Biochemist: The target is the Tir chaperone family protein CesT, from Pectobacteriaceae.

Target sequence: MRNDIIKDLLDYYRVDSSTLRSQDGDVYAIKIGGSDEVALFQDKDDWLHLVIDLGVSTLAPEQMYRDIAYFNDINVKQPLLVLGVNRNDEQVTLHSRFPVQQLNKVRLVEYFENFVDKSALLKGHFNPHSGVRNG

Starting binder sequence: MSPGEAAENRARLASEAGRKANVAEMRAQGISADAARRELDEFLARPFQDWDIEVFQLPSDDLSYEAVRRLVRERRAREQ

Here is the predicted structure of the unmutated complex.
């Protein structure tokens, strides 16, 4: 059950999963092109988590905090995406969690792709000089 | 993934076998047959993403976001 999620996701993209060890890894770093990496893991309560660092924002701090607050206020549809900033390293972060029992192959791929697409847009928003969006 | 590979993956999901399997999974979760078919049709109407994906399995005893983010950052640093 635990490894079915990552296997289903990789099978969709035709990525070879034969090198993944059962039981050894609880966190999967998913690198898309040359861009930042999405962390995927399942917790002990059977929630799937997606987490990504979007970089340190180049926006003025007041604008950054306001934009984060507005994003979280408006984006309340399931699955929830939560935008934040980490006080220890100043990284803007995006995360989401979703109950594994409500996922199927279709919803998993939609969930993952929506998360990646939003992360790319938000990364460009908070660092508009980081270059063009890549897959 | 090339456009041909993207088309092949989409065709596999749209095949009779692929549709049957995905509808059966949704029905096992209590989704009605009509709703499952609609959900699948909406999914198949999405543009296929032909991303180049690499996956790295990272052992961890700590699943807090701080620890997870550090694991990924350290993995990336070893690459650079």
């Amino acid at each position: 059950m635990r490894n079915d999620i990552i296997k289903d996701l990789l099978d969709y993209y035709r990525v070879d999963s034969s090198t993944l060890r059962s039981q050894d890894g609880d966190v999967y770093a998913i690198k898309i092109g040359g861009s930042d990496e999405v962390a995927l893991f399942q917790d002990k309560d059977d929630w799937l988590h997606l987490v990504i660092d979007l970089g340190v924002s180049t926006l003025a701090p007041e604008q950054m905090y306001r934009d984060i607050a507005y994003f979280n206020d408006i984006n309340v549809k399931q699955p929830l995406l939560v935008l934040g900033v980490n006080r220890n390293d100043e990284q803007v972060t995006l995360h989401s969690r979703f109950p594994v029992q409500q996922l199927n192959k279709v919803r998993l791929v939609e969930y993952f792709e929506n998360f990646v697409d939003k992360s790319a847009l938000l990364k460009g928003h908070f660092n508009p000089h980081s270059g063009v969006r890549n897959g | 993934m090339s456009p041909g590979e993207a088309a092949e993956n989409r065709a596999r999901l749209a095949s009779e076998a692929g549709r049957k399997a995905n509808v059966a999974e949704m029905r096992a979760q209590g989704i009605s047959a009509d709703a499952a078919r609609r959900e699948l049709d909406e999914f198949l109407a999405r543009p296929f993403q032909d991303w180049d994906i690499e996956v790295f399995q990272l052992p961890s005893d700590d699943l807090s976001y701080e620890a997870v983010r550090r694991l990924v950052r350290e993995r990336r640093a070893r690459e650079q």

Structural biologist: All the structures and binding outcomes here are computed predictions, and none comes from an assay.

Biochemist: Is binding lower or higher after G18E/R19Y/Q49R in the binder?

Structural biologist: Higher, by prediction, so this becomes the baseline. Binder loop residue Q49 rests against target E113. Arginine keeps that contact and adds a salt bridge to target D117, a sensible match for an acidic stretch of helix. Positions 18 and 19, in the binder's second helix, make no lasting contact before or after. Q49R is the likeliest contributor, though it isn't tried alone.

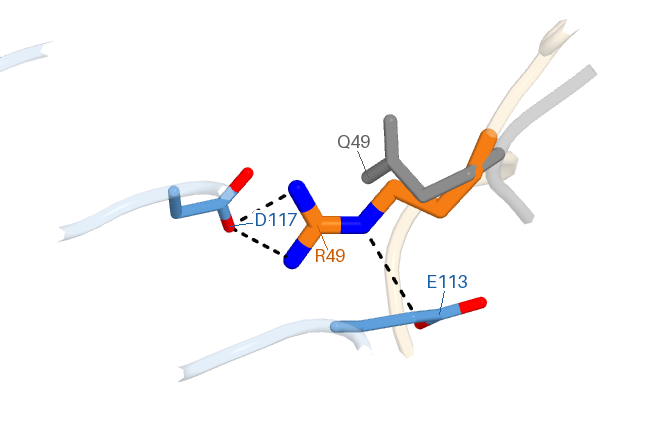
Q49R beside target E113 and D117, with the old side chain gray, the new one orange and target residues blue. Each close-up shows one of several predicted models, with close polar atoms joined by dashes; the text counts only contacts that most of the models share.

Biochemist: Where does L58V/V72Q stand relative to the baseline?

Structural biologist: Behind it in predicted binding, so it is dropped. On the binder's strand, V58 preserves leucine's backbone hydrogen bond and packing with target V27. In the fourth helix, position 72 moves from target A29 and E37 to A39 and V51, while binder Y65 loses target F41 and H49. The longer, polar glutamine may unseat that helix, but the smaller residue at 58 could also matter.

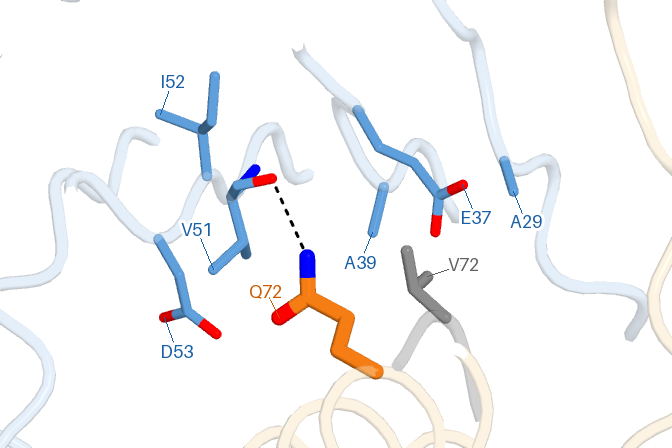
V72Q with target A29, E37, A39 and V51.

Biochemist: Does L13R/E66D give better affinity than the baseline?

Structural biologist: No, predicted affinity is about equal, and the baseline stays. In the binder's first helix, R13 gives up leucine's contact with target Y12. In the fourth, the shorter D66 still hydrogen-bonds to target N86. Both positions seem to have some tolerance, unless opposing effects cancel.

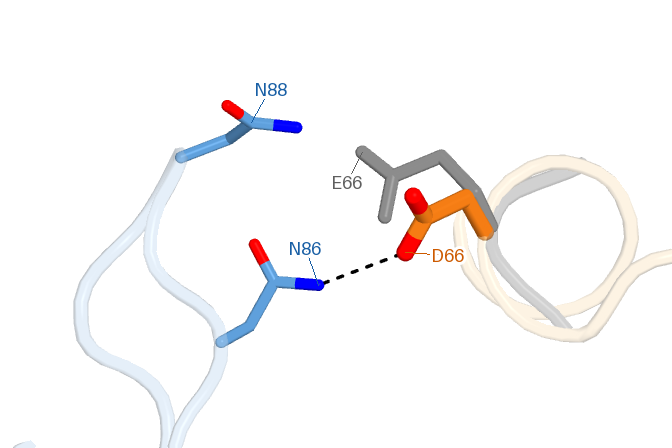
E66D near target N86 and N88.

Biochemist: With E18A/E25D, would the complex be more or less stable?

Structural biologist: More stable in the prediction, and both mutations join the baseline. Both lie in the binder's second helix. Its E25 touches target N104 and hydrogen-bonds to the K105 backbone, but also sits near negatively charged target D8. D25 has no persistent contact, and neither residue at 18 has one. Relief of charge repulsion may help, as may alanine's preference for helices, but no new contact explains the gain.

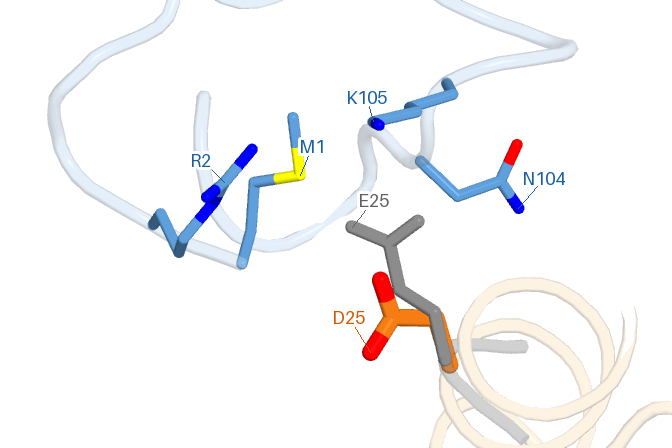
E25D with target M1, R2, N104 and K105.

Biochemist: If we make S15V/A18E, do we lose affinity?

Structural biologist: Yes, predicted affinity falls, so we keep neither. Binder loop position 15 and helix position 18 have no regular target partner in either version. However, binder N9 and R12 lose their hydrogen bonds to the backbones of target Y12 and D11, and N9 leaves target R14. That suggests an indirect disturbance of the first helix.

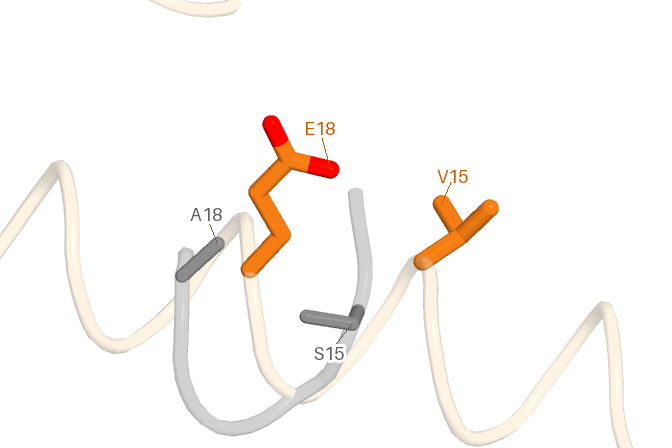
S15V/A18E, with the old binder laid onto the new pose and no target residue close enough to draw.

Biochemist: How does A14G/F48R/R73K change affinity?

Structural biologist: It is predicted to lower it, and the baseline holds. Binder loop residue F48 lies against target Y12. Arginine touches target Y12, Y13 and R14, but brings its positive charge close to R14. In the binder's fourth helix, K73 loses the salt bridge to target D89, and those same N9 and R12 contacts disappear. Binder G14 has no steady partner but could loosen the first helix. Any of these might contribute.

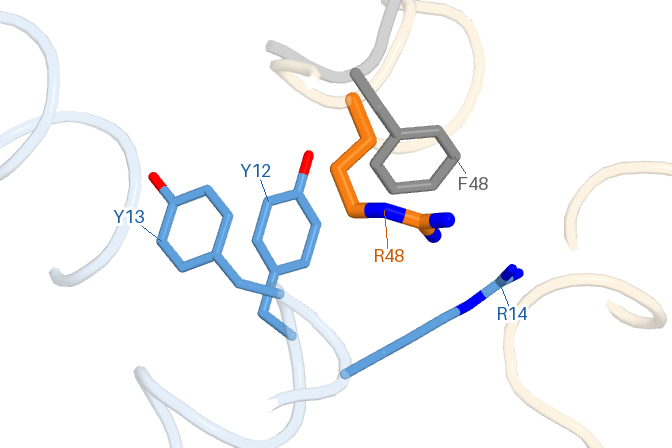
F48R beside target Y12, Y13 and R14.

Biochemist: Is binding lower or higher after A11F/F48R?

Structural biologist: Lower, as computed, so the pair is discarded. F11 in the binder's first helix reaches target Y12 and R14, which alanine does not. Binder R48 retains contact with target Y12 but again lies near target R14, and the binder's N9 and R12 hydrogen bonds go. The added aromatic packing apparently fails to compensate.

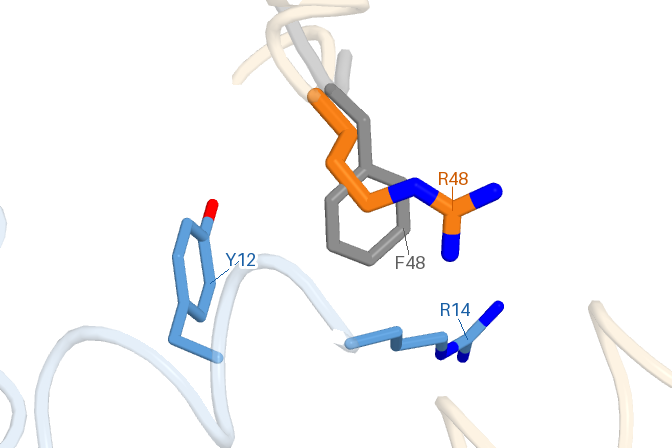
F48R with target Y12 and R14.

Biochemist: Where does A18E/F48R stand against the baseline?

Structural biologist: Behind it in modelled binding, so nothing changes. Binder E18 now forms a salt bridge with target K105, and binder R76 gains one with target D36. Yet binder R48 sits beside target R14, and the first helix loses the same contacts. Extra salt bridges, which must compete with water, need not improve a design.

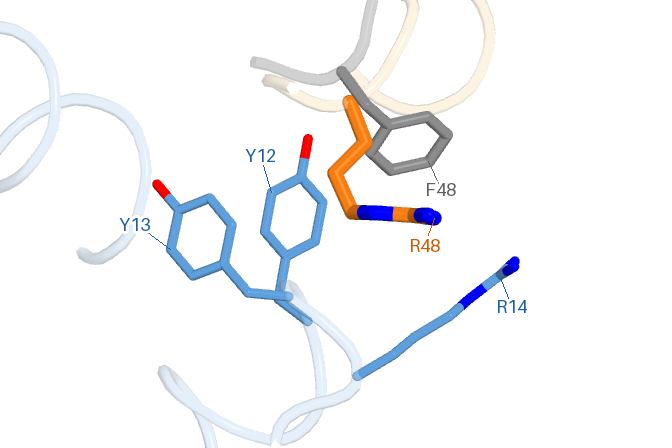
F48R and the neighboring target Y12, Y13 and R14.

Biochemist: Does A11F/A18E improve on the baseline's affinity?

Structural biologist: No, predicted affinity is poorer, and it is set aside. Neither new side chain settles against the target. Binder R46 gains contact with target E110, but binder N9 and R12 lose their hydrogen bonds, even with F48 present. A18E recurs in losing variants, hinting that alanine suits this position better than glutamate, though no step isolates it.

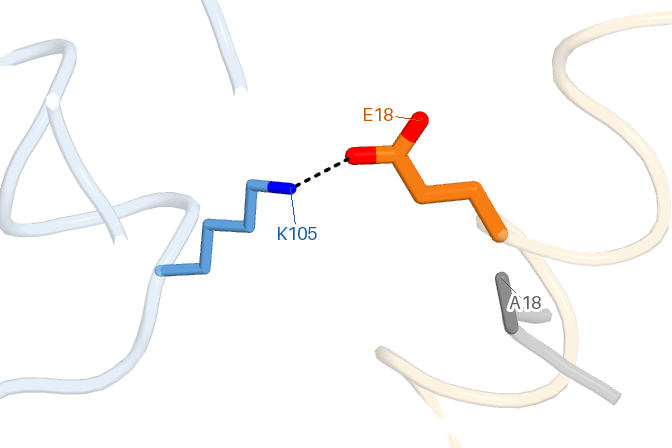
A18E shown with target K105.

Biochemist: Would F48Y/W51R/L63H make the complex more or less stable?

Structural biologist: Less stable in the model, so the baseline remains. All three are binder loop positions. W51 nestles among target Y13, I32, F112, E113 and V116. Arginine forms salt bridges to target E113 and D117 but abandons I32 and F112, while binder R46 and R49 lose their bridges to E113. Binder Y48 and H63 retain their packing partners and add hydrogen bonds to the backbones of target Y12 and G25, respectively. Losing tryptophan's hydrophobic fit is the most plausible cost.

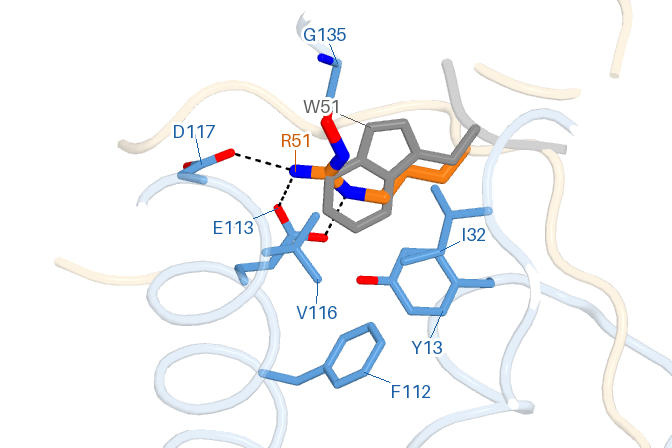
W51R among target Y13, I32, F112, E113, V116 and D117.

Biochemist: Do we lose affinity with S15V/F48R?

Structural biologist: Yes, it is expected to fall, and neither is kept. Binder V15 stays off the target, R48 still touches target Y12, and the first helix again sheds its hydrogen bonds. Here the arginine shows no close approach to target R14, so that repulsion cannot explain every loss involving F48R.

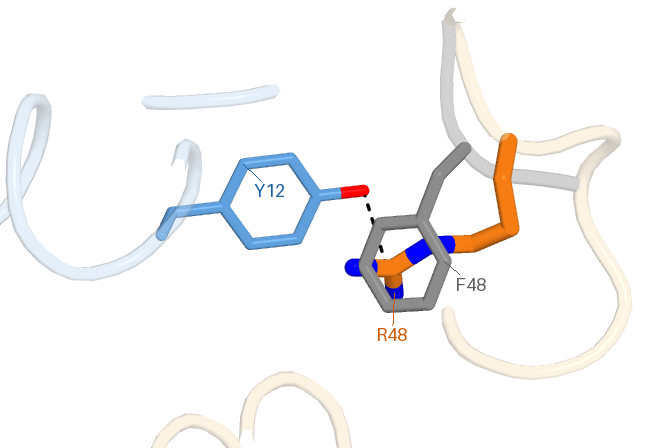
F48R next to target Y12.

Biochemist: What does M26L/R69N do to affinity?

Structural biologist: It probably lowers it, going by the prediction, so we retain the baseline. In the binder's second helix, leucine touches target N104 as methionine does. In the fourth, R69 lies along target V51, N86 and T93 and forms salt bridges with D53 and D89. Short, neutral asparagine only contacts target D53, and binder E66 loses its hydrogen bond to target N86. This acidic patch seems to favor arginine's reach and charge.

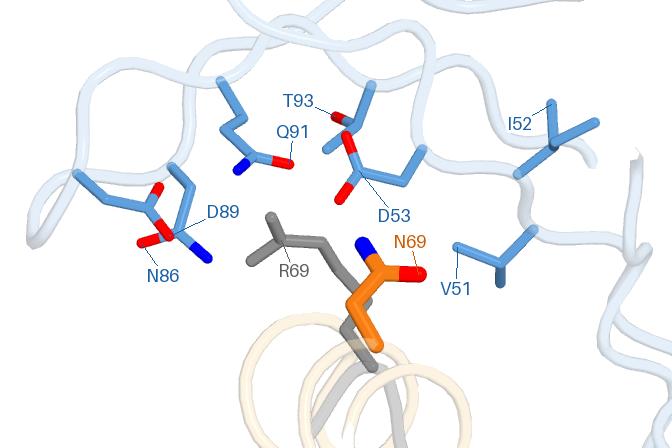
R69N with target V51, D53, N86, D89 and T93.

Biochemist: Is binding lower or higher with F48R/R73K?

Structural biologist: Lower, by prediction, so it isn't adopted. Binder K73 only grazes target D89, where arginine makes a salt bridge, so keeping the charge does not preserve the geometry. Binder R48 again neighbors target R14, and the first helix's hydrogen bonds are lost. This pair is unfavorable even without A14G.

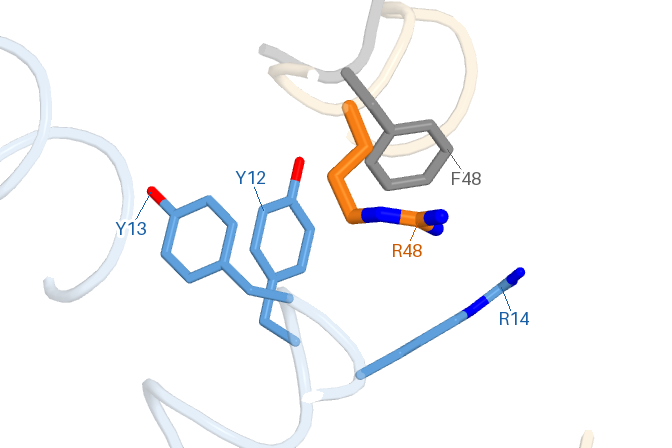
F48R alongside target Y12, Y13 and R14.

Biochemist: How does I53M/V55L/L71K compare with the baseline?

Structural biologist: It falls behind in computed binding and is dropped. Both binder strand residues keep their partners and reach further, M53 to target I30 and F112, and L55 to target I6. In the fourth helix, K71 loses leucine's hydrophobic contact with target V27. Binder N9 and R12 lose their hydrogen bonds too, and R12 its salt bridge to target D11. The larger strand residues may fit less comfortably, or the lysine may outweigh any benefit.

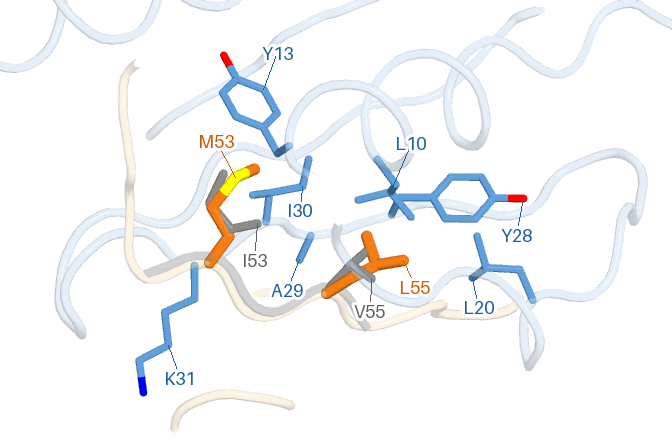
I53M/V55L among target L10, Y13, L20, Y28 and I30.

Biochemist: Does L13A/D25Y/F48R give better affinity?

Structural biologist: No, modelled affinity is poorer, leaving the baseline in place. Binder Y25 gains packing with target Q102 and R107, but A13 no longer reaches target Y12. Binder R48 approaches target R14, with the familiar first-helix losses. Since replacing L13 is tolerated in the earlier L13R/E66D step, F48R is the stronger suspect.

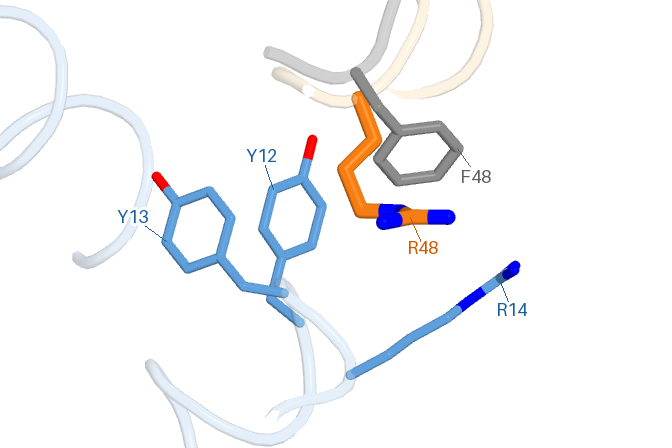
F48R near target Y12, Y13 and R14.

Biochemist: If D52Q/S60V/Y65Q goes in, is the complex more or less stable?

Structural biologist: Far less stable in the prediction, so none carries forward. Y65, in the binder's fourth helix, fits against target F41, H49, V51 and H95 and hydrogen-bonds to H49. Glutamine touches and hydrogen-bonds to H95 alone. Along that helix, binder R69 loses its bridge to target D89, and L71 leaves target V27. In the binder's loops, Q52 keeps the backbone bond to target G33 and V60 settles against target V27. Removing the aromatic anchor therefore looks like the main cause, although it isn't isolated.

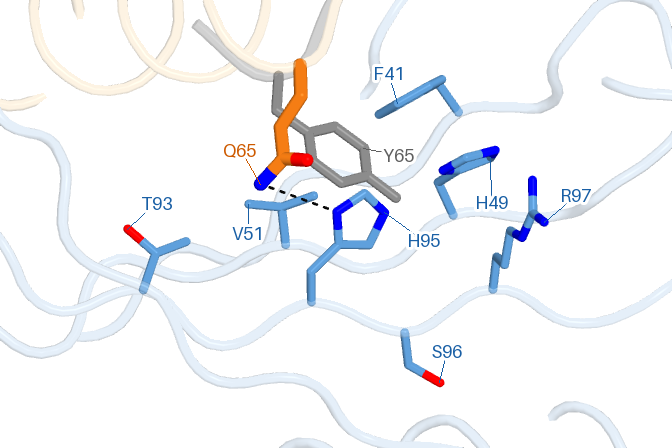
Y65Q with target F41, H49, V51 and H95.

Biochemist: If we make F48R/D52P, does affinity fall?

Structural biologist: Yes, predicted affinity falls, and the baseline stands. Binder P52 preserves the backbone hydrogen bond to target G33, presumably through its carbonyl, since proline has no amide hydrogen. Binder R48 again lies by target R14, and the N9 and R12 hydrogen bonds vanish. This resembles the other F48R variants, though proline could also strain the loop.

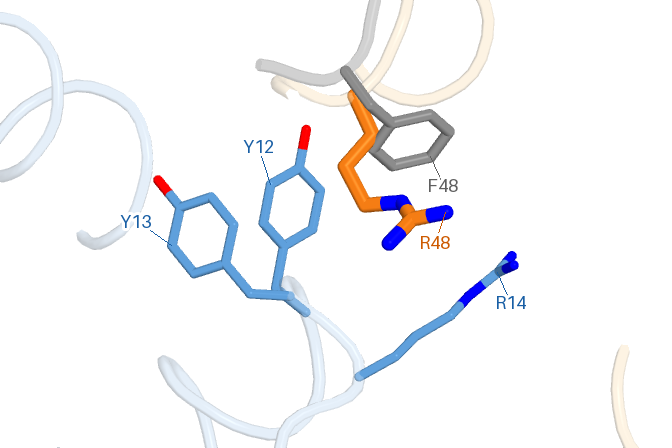
F48R shown with target Y12, Y13 and R14.

Biochemist: Which design is best overall?

Structural biologist: The one from the fourth step, which is predicted to bind far better than the start. Its net mutations are G18A/R19Y/E25D/Q49R.

Final binder sequence: MSPGEAAENRARLASEAAYKANVADMRAQGISADAARRELDEFLARPFRDWDIEVFQLPSDDLSYEAVRRLVRERRAREQ

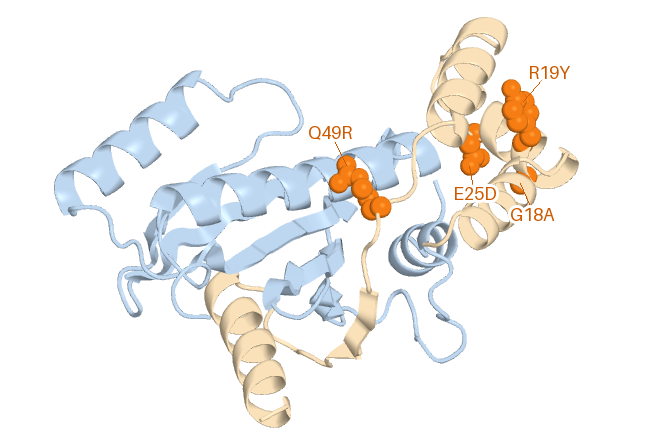
The whole final complex, with the target pale blue, the binder pale orange and side chains that differ from the start as orange spheres.

Biochemist: What does this target want from a binder?

Structural biologist: The predictions favor a strand and adjoining loop whose backbone, at binder positions 52, 54, 56 and 58, pairs with target G33, K31, A29 and V27. Hydrophobic binder I53, V55, F56 and L58 pack alongside. Aromatic anchors flank this segment: binder W51 against target I32 and F112, and binder Y65 against target F41, H49 and H95. Binder F43 and F48 cover target Y12, while nonpolar L71 and V72 help seat the fourth helix.

Arginine is favored where the target is acidic, with binder R49 facing E113 and D117, R69 facing D53 and D89, and R73 facing D89. The favored design also has alanine at 18 and aspartate at 25, and preserves the hydrogen bonds from binder N9 and R12 to the target backbone.

The predictions argue against polar replacements for the aromatic anchors, arginine at 48, a short neutral residue at 69, and extra contacts gained at the first helix's expense. Because every step combines mutations, these preferences for individual positions remain inferences.